The target was competence protein ComK from Sinobaca, possibly a single domain of it.

Target sequence: MYQITTSTQAIEPCFEGEAKAVVREEGGAVYFVKQTPAAIISHACLENGSSLKGRGDAVKHLTGFIRRKPIPIDEKRRIFAFPIHSQRSPDNVWLFYFHVRSAKTEGLIEFRDHSTMPTEVSAYSIQQQLLRTSHCMSHFTDIG

Starting antibody Fv: VH: QVQLVQSGAELKKPGASVKLSCKASGYTFTSYLISWVKQATGQGLEWIGEINPSSGSTYYNEKFKGRATLTADKSTSTAYMELRSLRSEDSAVYFCARNNYYSGLDIWGTGTTVTVSS VL: DIQMTQSPSSLSASVGDRVTITCKASDHVLHFLAWYQQKPGQAPRLLISGVKTLQTGVPSRFSGSGTGKDYTLTISSLQPEDFATYYCQQSFNVPLTFGGGTKVEIK

Predicted structure:
């Protein structure tokens, strides 16, 4: 099982070979792993004390967000993930808030280490998810 | 312990080039970005660009794109900024600073003064 | 580019005064806002990152606040060593941009 760390930038699905996800880390490391993106996120939530569903319910309660909710993974280590597609979609990609730069360029996700990945999701949608994640964090941490 | 040591003052003529150095110590050089910042006398701070020493990837402020070149040498833990086609407006103090991805520019060099005069 | 408009450009204050400096961004910068202190002849010093996180060795009289586009640095009781120029800086988007600075002078 891949373990989410402070270096984890993105988790996207893989549909070729035995791998079910591709994980990107800062510094350029890329891992092909046998677990789905949803399984990786769910496992990380449990390792941090509650289920993905429970964390989603808390986010909905505190923010009013219903769809594509940001998920606090490890508040103390500032690990917050947000989906860019429906969480139920096999195509969903998870991005990690503190690694993602402002979305400026259509078709491209830019990370703060200057690496990139392609995306079909609009720059506007990614920017909105960054804003929503920022709002979500105000309820879970004293991020100064 | 953690520090960035910058090269000494430079006196240049218009049209020349300058290459400034910024040697890191006390931390893992490839784990952080290095930003370069300009401050003309009595003026504010202007970001020139930054480099990821691990990958060599760079971003430049559009104002300096085409004239500035950022490089890094992993073996010596040293970042460099070359500024070409110098003008009198380039007279300034140039800082390098460590960018902590999330926390901002947390360690600064002492600056290198560049004077461009005819 | 995200412009950072800092106000006031200068202020005069006495030791013990409460000082408030504001920084307005032309677009949302979220948690990617820092404050720096610079004394004459020195490099800037990072005081606050992530809007309100004090750096190691920074006195508790310094505080940061704000969300979205509007941010504030507060010095609760000004000390003699606090007379300096202060800069905000956003890192939400490239190019990184600084506010114009606020010079805090002794009255």
């Amino acid at each position: 099982m891949y373990q989410i760390t402070t270096s984890t930038q993105a988790i996207e699905p893989c549909f070729e070979g035995e791998a079910k996800a591709v994980v990107r880390e800062e510094g350029g490391a890329v891992y092909f792993v046998k677990q789905t993106p949803a399984a990786i996120i769910s496992h990380a939530c449990l390792e941090n004390g509650s289920s993905l569903k429970g964390r989603g319910d808390a986010v909905k309660h505190l923010t009013g967000f219903i769809r594509r909710k940001p998920i606090p993974i490890d508040e103390k280590r500032r690990i917050f993930a947000f989906p860019i597609h429906s969480q139920r979609s096999p195509d969903n990609v998870w991005l990690f808030y503190f690694h993602v730069r402002s979305a400026k360029t259509e078709g491209l996700i830019e990370f703060r280490d200057h690496s990139t990945m392609p995306t079909e999701v609009s720059a506007y949608s990614i920017q909105q998810q960054l804003l929503r994640t920022s709002h979500c964090m105000s309820h879970f941490t004293d991020i100064g | 312990q953690v520090q960035l040591v910058q090269s000494g003052a430079e006196l240049k003529k218009p049209g020349a080039s300058v290459k400034l150095s910024c040697k890191a110590s006390g931390y893992t050089f490839t784990s952080y970005l290095i930003s370069w910042v300009k401050q003309a006398t009595g003026q504010g701070l202007e970001w020139i660009g930054e480099i990821n020493p691990s990958s060599g990837s760079t971003y430049y402020n559009e104002k300096f794109k085409g004239r500035a070149t950022l490089t890094a040498d992993k073996s010596t833990s040293t970042a460099y900024m070359e500024l070409r086609s110098l003008r009198s407006e380039d007279s300034a103090v140039y800082f390098c600073a460590r960018n902590n991805y999330y926390s901002g520019l947390d360690i600064w060099g002492t600056g290198t003064t560049v004077t461009v005069s005819s | 580019d995200i412009q950072m408009t800092q106000s006031p450009s200068s202020l005069s204050a006495s030791v013990g005064d409460r000082v408030t400096i504001t920084c307005k961004a032309s677009d949302h910068v979220l948690h990617f806002l820092a404050w720096y202190q610079q004394k004459p002849g020195q490099a800037p010093r990072l005081l606050i990152s992530g809007v309100k996180t004090l750096q190691t060795g920074v006195p508790s009289r310094f505080s940061g606040s704000g969300t979205g586009k509007d941010y504030t640095l507060t010095i609760s009781s000004l000390q003699p060593e606090d007379f300096a120029t202060y800069y905000c800086q956003q890192s939400f988007n490239v190019p990184l941009t600084f506010g114009g600075g606020t010079k805090v002078e002794i009255k």

All structures and changes in binding described here came from prediction, not measurement.

Trial 1, H:E50S + L:F32W, was predicted to bind more weakly than the starting design. (H: and L: mark the heavy and light chains, each numbered sequentially; target residues have no prefix.) H:Glu50 had formed a salt bridge with Arg101 and a hydrogen bond with His114, while L:Phe32 lay against Tyr97, Phe98 and Arg112. The variant could not be placed reliably, so lost charge pairing and crowding by tryptophan were only possible causes.

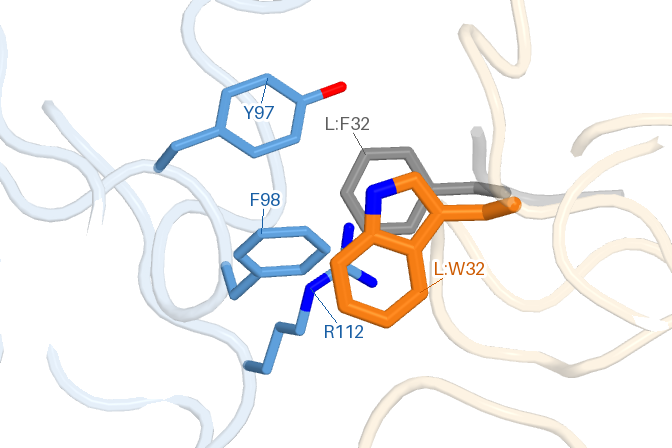
L:F32W, with the old side chain in gray, the new one in orange, and the target's Tyr97, Phe98 and Arg112 in blue. Here and below, any dashes link polar atoms that lie close in one sampled model; the text counts only contacts that most of the models share.

In trial 2, H:L33Y + L:H31Y weakened predicted binding relative to the parent, the best design so far. H:Leu33 had rested on His114, and L:His31 had hydrogen-bonded to Tyr97 and Ser134 while touching Met137 and Ile143. Tyrosine might have been too long for either site, but no dependable structure emerged to show it.

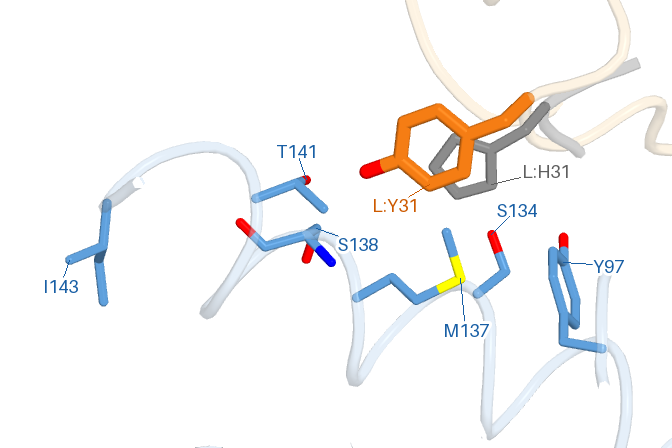
L:H31Y beside Tyr97, Ser134, Met137 and Ile143.

Trial 3 combined H:L33Y + H:Y101F and was also predicted to bind more weakly. H:Tyr101, which had lain against Arg112 and Asp113, lost only its hydroxyl. The new contacts were uncertain, but two setbacks sharing H:L33Y cast suspicion on a large ring at that position. The starting design remained the parent.

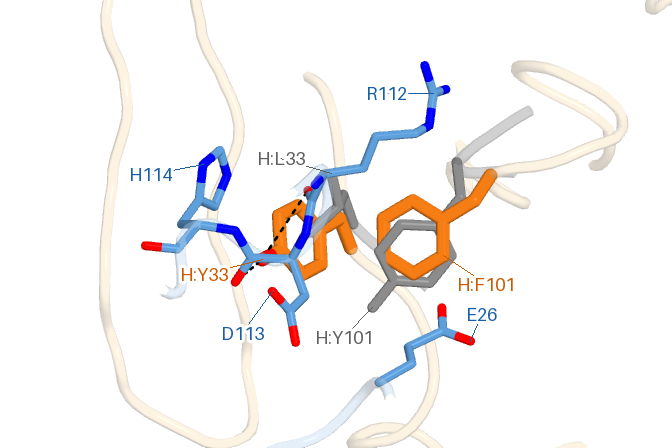
H:Y101F + H:L33Y with Glu26, Arg112, Asp113 and His114.

With H:S54D + L:H31F, trial 4 was predicted to bind more tightly. L:Phe31 gave up histidine's two hydrogen bonds but spread across a helical surface formed by Tyr97, Phe98, Ser134, Met137, Ser138 and Thr141. The aromatic rings and methionine there plausibly suited a nonpolar ring. H:Asp54, like the serine before it, only grazed Gly27, although nearby H:Ser57 gained hydrogen bonds to His114, so neither substitution could take sole credit. Both were carried forward.

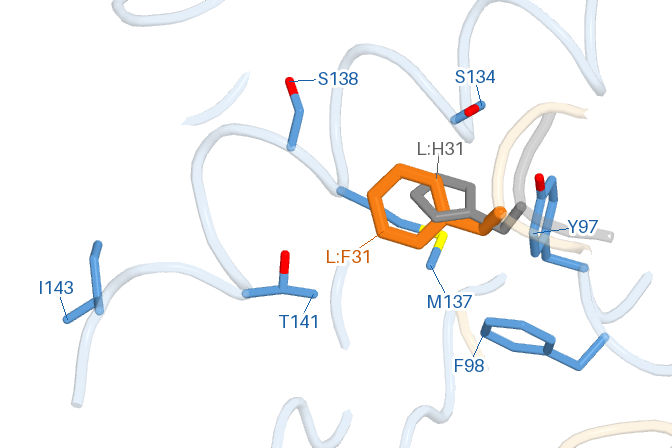
L:H31F among Tyr97, Phe98, Ser134, Met137, Ser138 and Thr141.

Trial 5 introduced L:F31Y + L:F32N + L:N93S, and predicted binding fell sharply. In the parent, both phenylalanines had pressed against Tyr97 and Phe98, and L:Asn93 had hydrogen-bonded to Ser102. Making the aromatic pair more polar and shortening the asparagine could have disturbed all of this, though the variant's position on the target was unresolved.

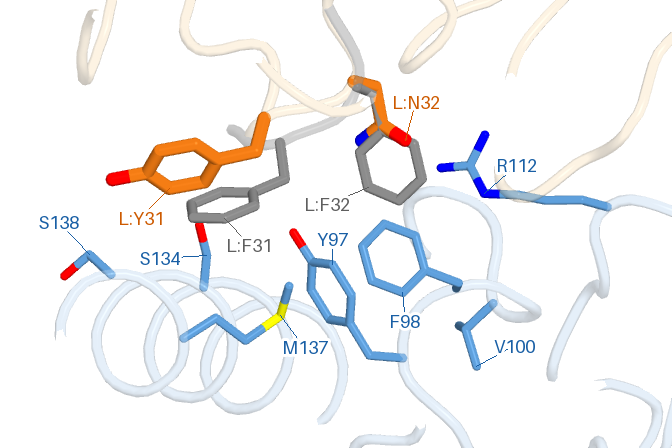
L:F31Y + L:F32N laid onto the parent's pose, near Tyr97, Phe98, Arg112 and Met137.

The pair H:N52D + H:D54G in trial 6 was predicted to bind far more weakly. H:Asn52 had hydrogen-bonded to the backbone of Asp113 and touched His114. Aspartate lacks asparagine's hydrogen-bond donor and would have brought negative charge near Asp113, while glycine might have loosened the loop. Without a trustworthy model, both ideas remained inferences.

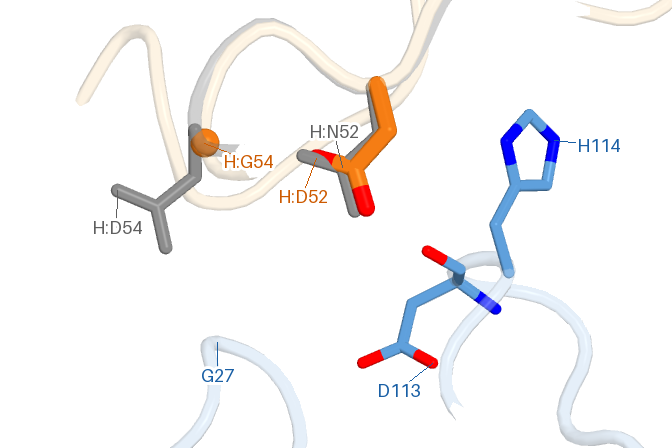
H:N52D + H:D54G superimposed on the parent's pose, with Gly27, Asp113 and His114.

Trial 7, L:F92I + L:N93Y, gave much weaker predicted binding. Both original residues had met Ser102, L:Phe92 by packing and L:Asn93 through a hydrogen bond. No reliable arrangement was found for their replacements. Trading a flat ring for a branched chain, and a small amide for a large ring, may have spoiled the fit to this target loop.

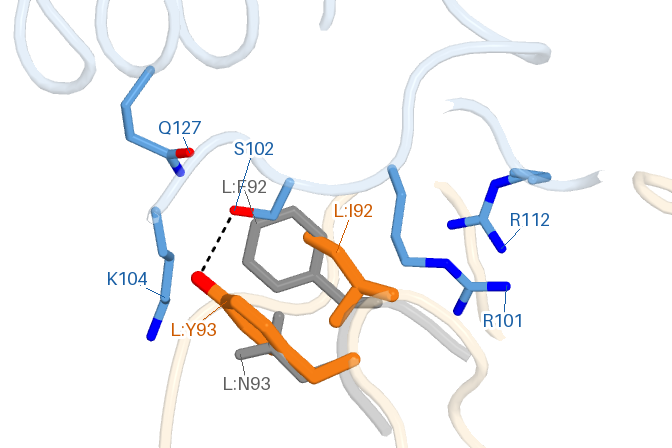
L:F92I + L:N93Y near Arg101, Ser102, Lys104, Arg112 and Gln127.

In trial 8, H:S57N + L:F31V was predicted to bind far more weakly than the parent. H:Ser57 had held His114 through both backbone and side-chain hydrogen bonds, a geometry that asparagine might not have matched. Valine probably could not span the surface that L:Phe31 had covered, but the new contacts were too uncertain to separate these explanations.

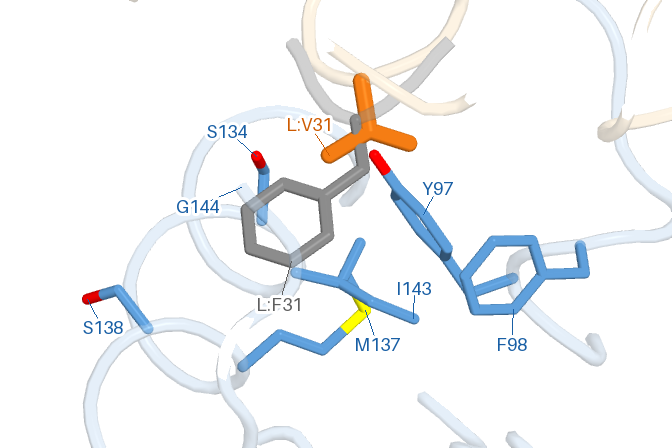
L:F31V with Tyr97, Phe98, Ser134, Met137 and Ser138.

Trial 9 paired L:F31Y + L:N93Y, with a large loss of predicted affinity. The ring at L:31 was kept but gained a hydroxyl, which can be costly to bury without a partner, and L:93 lost the amide that had bonded to Ser102. The complex could not be modelled with confidence, so either substitution might have been responsible.

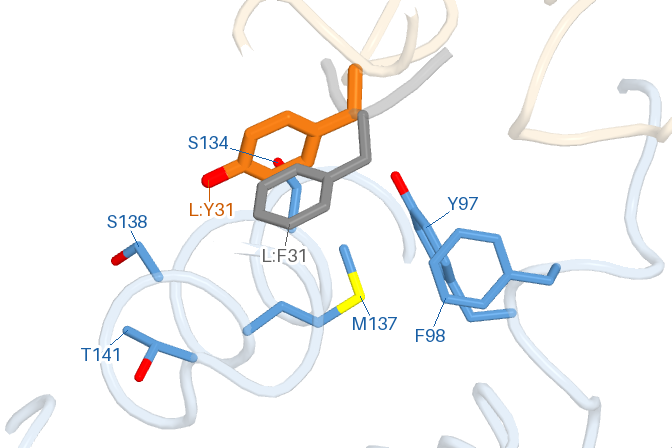
L:F31Y alongside Tyr97, Phe98, Ser134, Met137 and Thr141.

For H:Y59N + L:F32K in trial 10, the prediction was again much weaker binding. The substitutions removed one ring from His114 and another from Tyr97, Phe98 and Arg112. Lysine would also have put a positive charge near Arg112, a plausible source of repulsion, although its actual placement was unknown. The trial 4 design stayed on as parent.

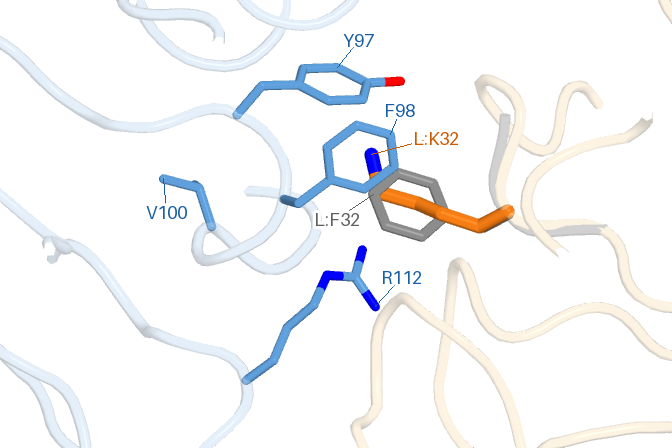
L:F32K laid onto the parent's pose, beside Tyr97, Phe98, Val100 and Arg112.

Trial 11 made L:F92Y + L:V94I and was predicted to bind more tightly. L:Tyr92 preserved the packing against Ser102 and added a hydrogen bond to it. L:Ile94 settled against Arg101, which the shorter valine had scarcely reached. Each small extension seemed to improve an existing fit, though their shares of the gain were unknown. This variant became the parent.

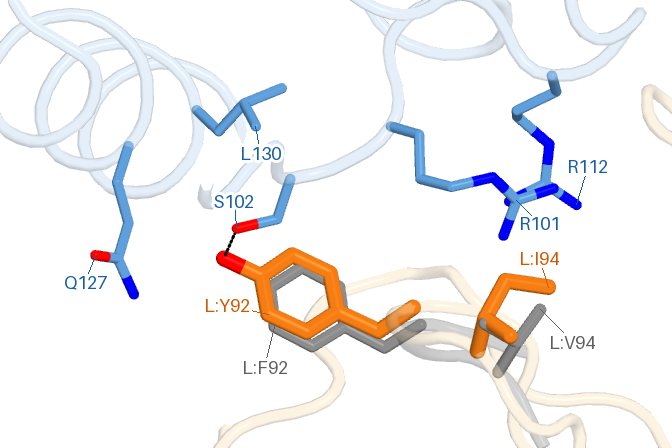
L:F92Y + L:V94I with Arg101, Ser102, Arg112, Gln127 and Leu130.

With H:Y102H + L:F31L, trial 12 was predicted to bind far more weakly. H:Tyr102 had lain against Arg78 and Phe98 and hydrogen-bonded to the backbone of Arg77 and Arg78, while L:Phe31 also touched Phe98. Shrinking both residues may have left that target ring poorly covered, but the variant yielded no convincing structure.

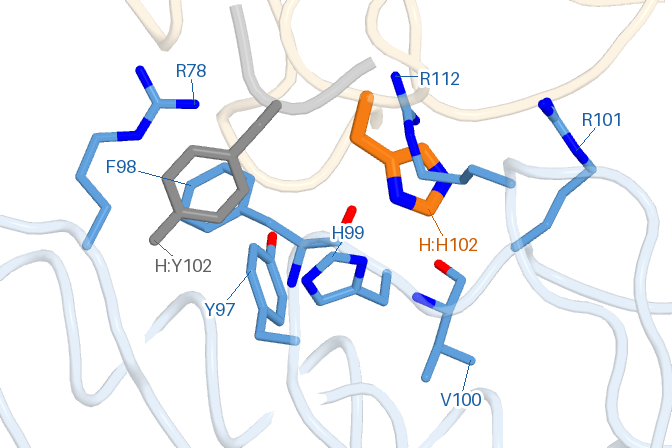
H:Y102H superimposed on the parent's pose, near Arg78, Tyr97, Phe98 and His99.

Trial 13, L:F31L + L:G50K + L:S91A, brought a steep drop in predicted binding. Besides removing the ring at L:31, it put a lysine where glycine had just brushed the positively charged Arg78, and deleted the L:Ser91 hydroxyl that had bonded to Arg112. Poorer packing, repulsion and a missing hydrogen bond were all candidates, with no reliable geometry to distinguish them.

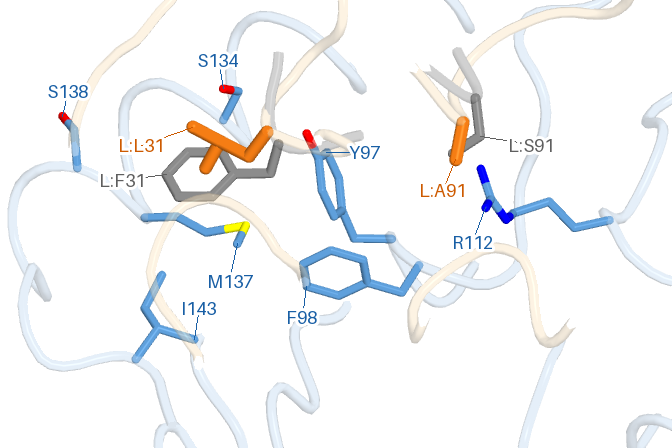
L:F31L + L:S91A laid onto the parent's pose, with Tyr97, Phe98, Arg112 and Met137.

In trial 14, H:D54L + H:Y101V + L:K52P was predicted to bind more tightly. H:Val101 lost tyrosine's hydrogen bond to Glu26 but still touched Glu26 and Arg112, and now reached His99. H:Leu54 only skimmed Gly27 and Gly28, and L:Pro52 gave up lysine's contact with Thr141. Elsewhere, new hydrogen bonds included H:Tyr59 to Glu110 and the L:Tyr92 backbone to Arg112, while H:Glu50 lost its salt bridge. These mixed changes did not clearly explain the gain. All three substitutions passed into the parent.

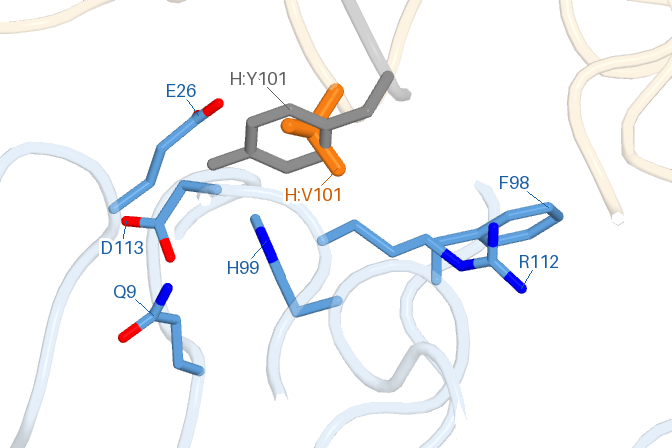
H:Y101V among Glu26, Phe98, His99, Arg112 and Asp113.

Trial 15 tested H:Y102S + L:F31N, which was predicted to bind much more weakly. H:Tyr102 had fitted against Thr6, Arg78, Phe98 and His99, whereas serine made only glancing contacts. L:Asn31 kept Met137 but lost Phe98, Ser134 and Ser138. Both small polar residues thus withdrew from Phe98, supporting the idea that this region favored broad aromatic side chains.

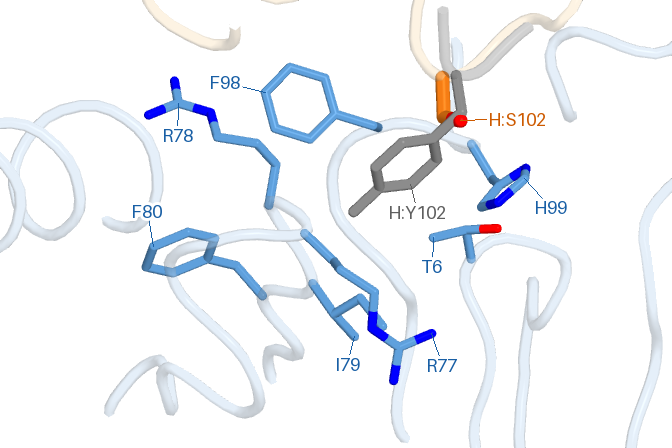
H:Y102S with Thr6, Arg78, Phe98 and His99.

The substitutions H:Y32N + L:P52K in trial 16 tightened predicted binding. The restored L:Lys52 lay against Thr141 and formed a salt bridge with Asp142, where proline had made no lasting contact. H:Asn32, like the tyrosine it replaced, hardly reached Glu26. The charge pair was therefore the likelier explanation, though it was not tested alone. This design became the parent.

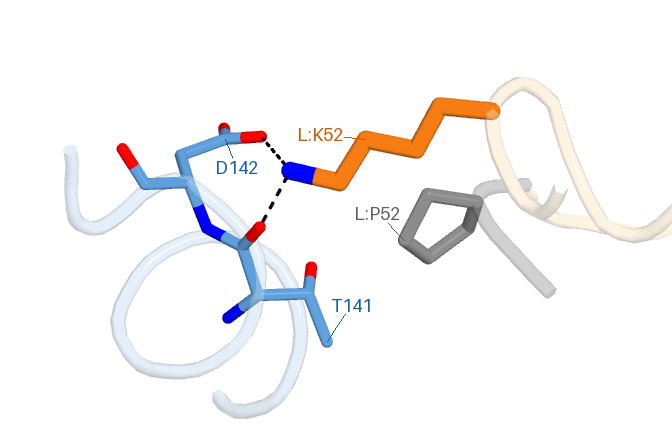
L:P52K beside Thr141 and Asp142.

Trial 17, H:Y102Q + L:F32W, was predicted to bind far more weakly. H:Gln102 made a hydrogen bond to the Thr6 backbone but lost tyrosine's packing against Thr6, Arg78, Phe98 and His99. L:Trp32 retained Phe98 and Arg112 but lost Tyr97, and L:Asn93 no longer bonded to Ser102. The new polar contact apparently could not make up for these losses.

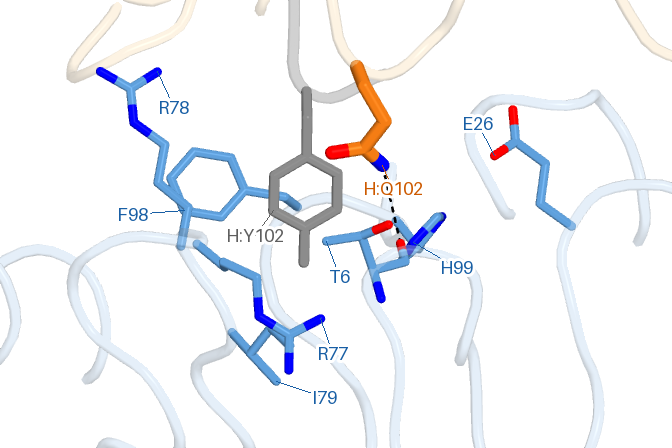
H:Y102Q near Thr6, Arg78, Phe98 and His99.

The best design overall came from trial 16 and was predicted to bind far more tightly than the start, with a confidently modelled interface. It carried H:Y32N + H:S54L + H:Y101V + L:H31F + L:F92Y + L:V94I.

Final sequence: VH: QVQLVQSGAELKKPGASVKLSCKASGYTFTSNLISWVKQATGQGLEWIGEINPLSGSTYYNEKFKGRATLTADKSTSTAYMELRSLRSEDSAVYFCARNNVYSGLDIWGTGTTVTVSS VL: DIQMTQSPSSLSASVGDRVTITCKASDHVLFFLAWYQQKPGQAPRLLISGVKTLQTGVPSRFSGSGTGKDYTLTISSLQPEDFATYYCQQSYNIPLTFGGGTKVEIK

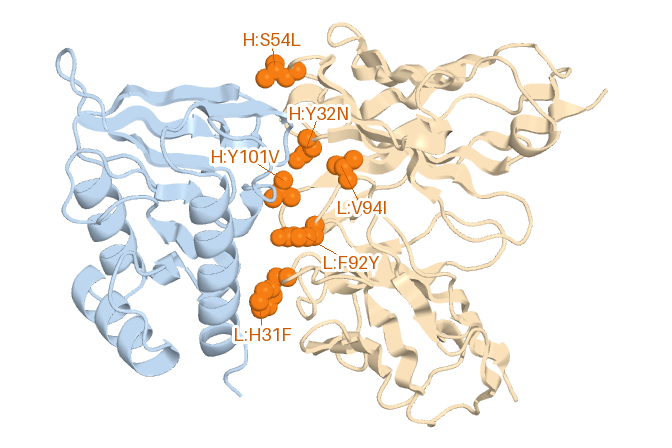
The final complex, with the target in pale blue, the binder in pale orange, and side chains that differ from the start as orange spheres.

Because substitutions always came in groups, the preference at any single position remained an inference. The predictions favored an aromatic core around the target's Phe98: phenylalanine at L:31 reaching toward Met137, phenylalanine at L:32 against Tyr97 and Arg112, and tyrosine at H:102 against Arg78 and His99, with a compact valine accepted at H:101. A second cluster, H:Leu33, H:Glu50, H:Asn52, H:Ser57 and H:Tyr59, held Asp113 and His114 through packing and hydrogen bonds. Around these, the favored design offered L:Ser91 to Arg112, L:Tyr92 and L:Asn93 to Ser102, L:Ile94 to Arg101, and a positive L:Lys52 to Asp142.

The predictions disfavored variants that shrank the core rings or replaced them with small polar groups. Larger was not reliably better either, since variants with tyrosine at L:31, L:93 or H:33, or tryptophan at L:32, all lost ground. So did those placing lysine near Arg78 or Arg112, or aspartate near Asp113. On balance, the predictions favored keeping the aromatic core and the His114 cluster intact while refining the contacts around them.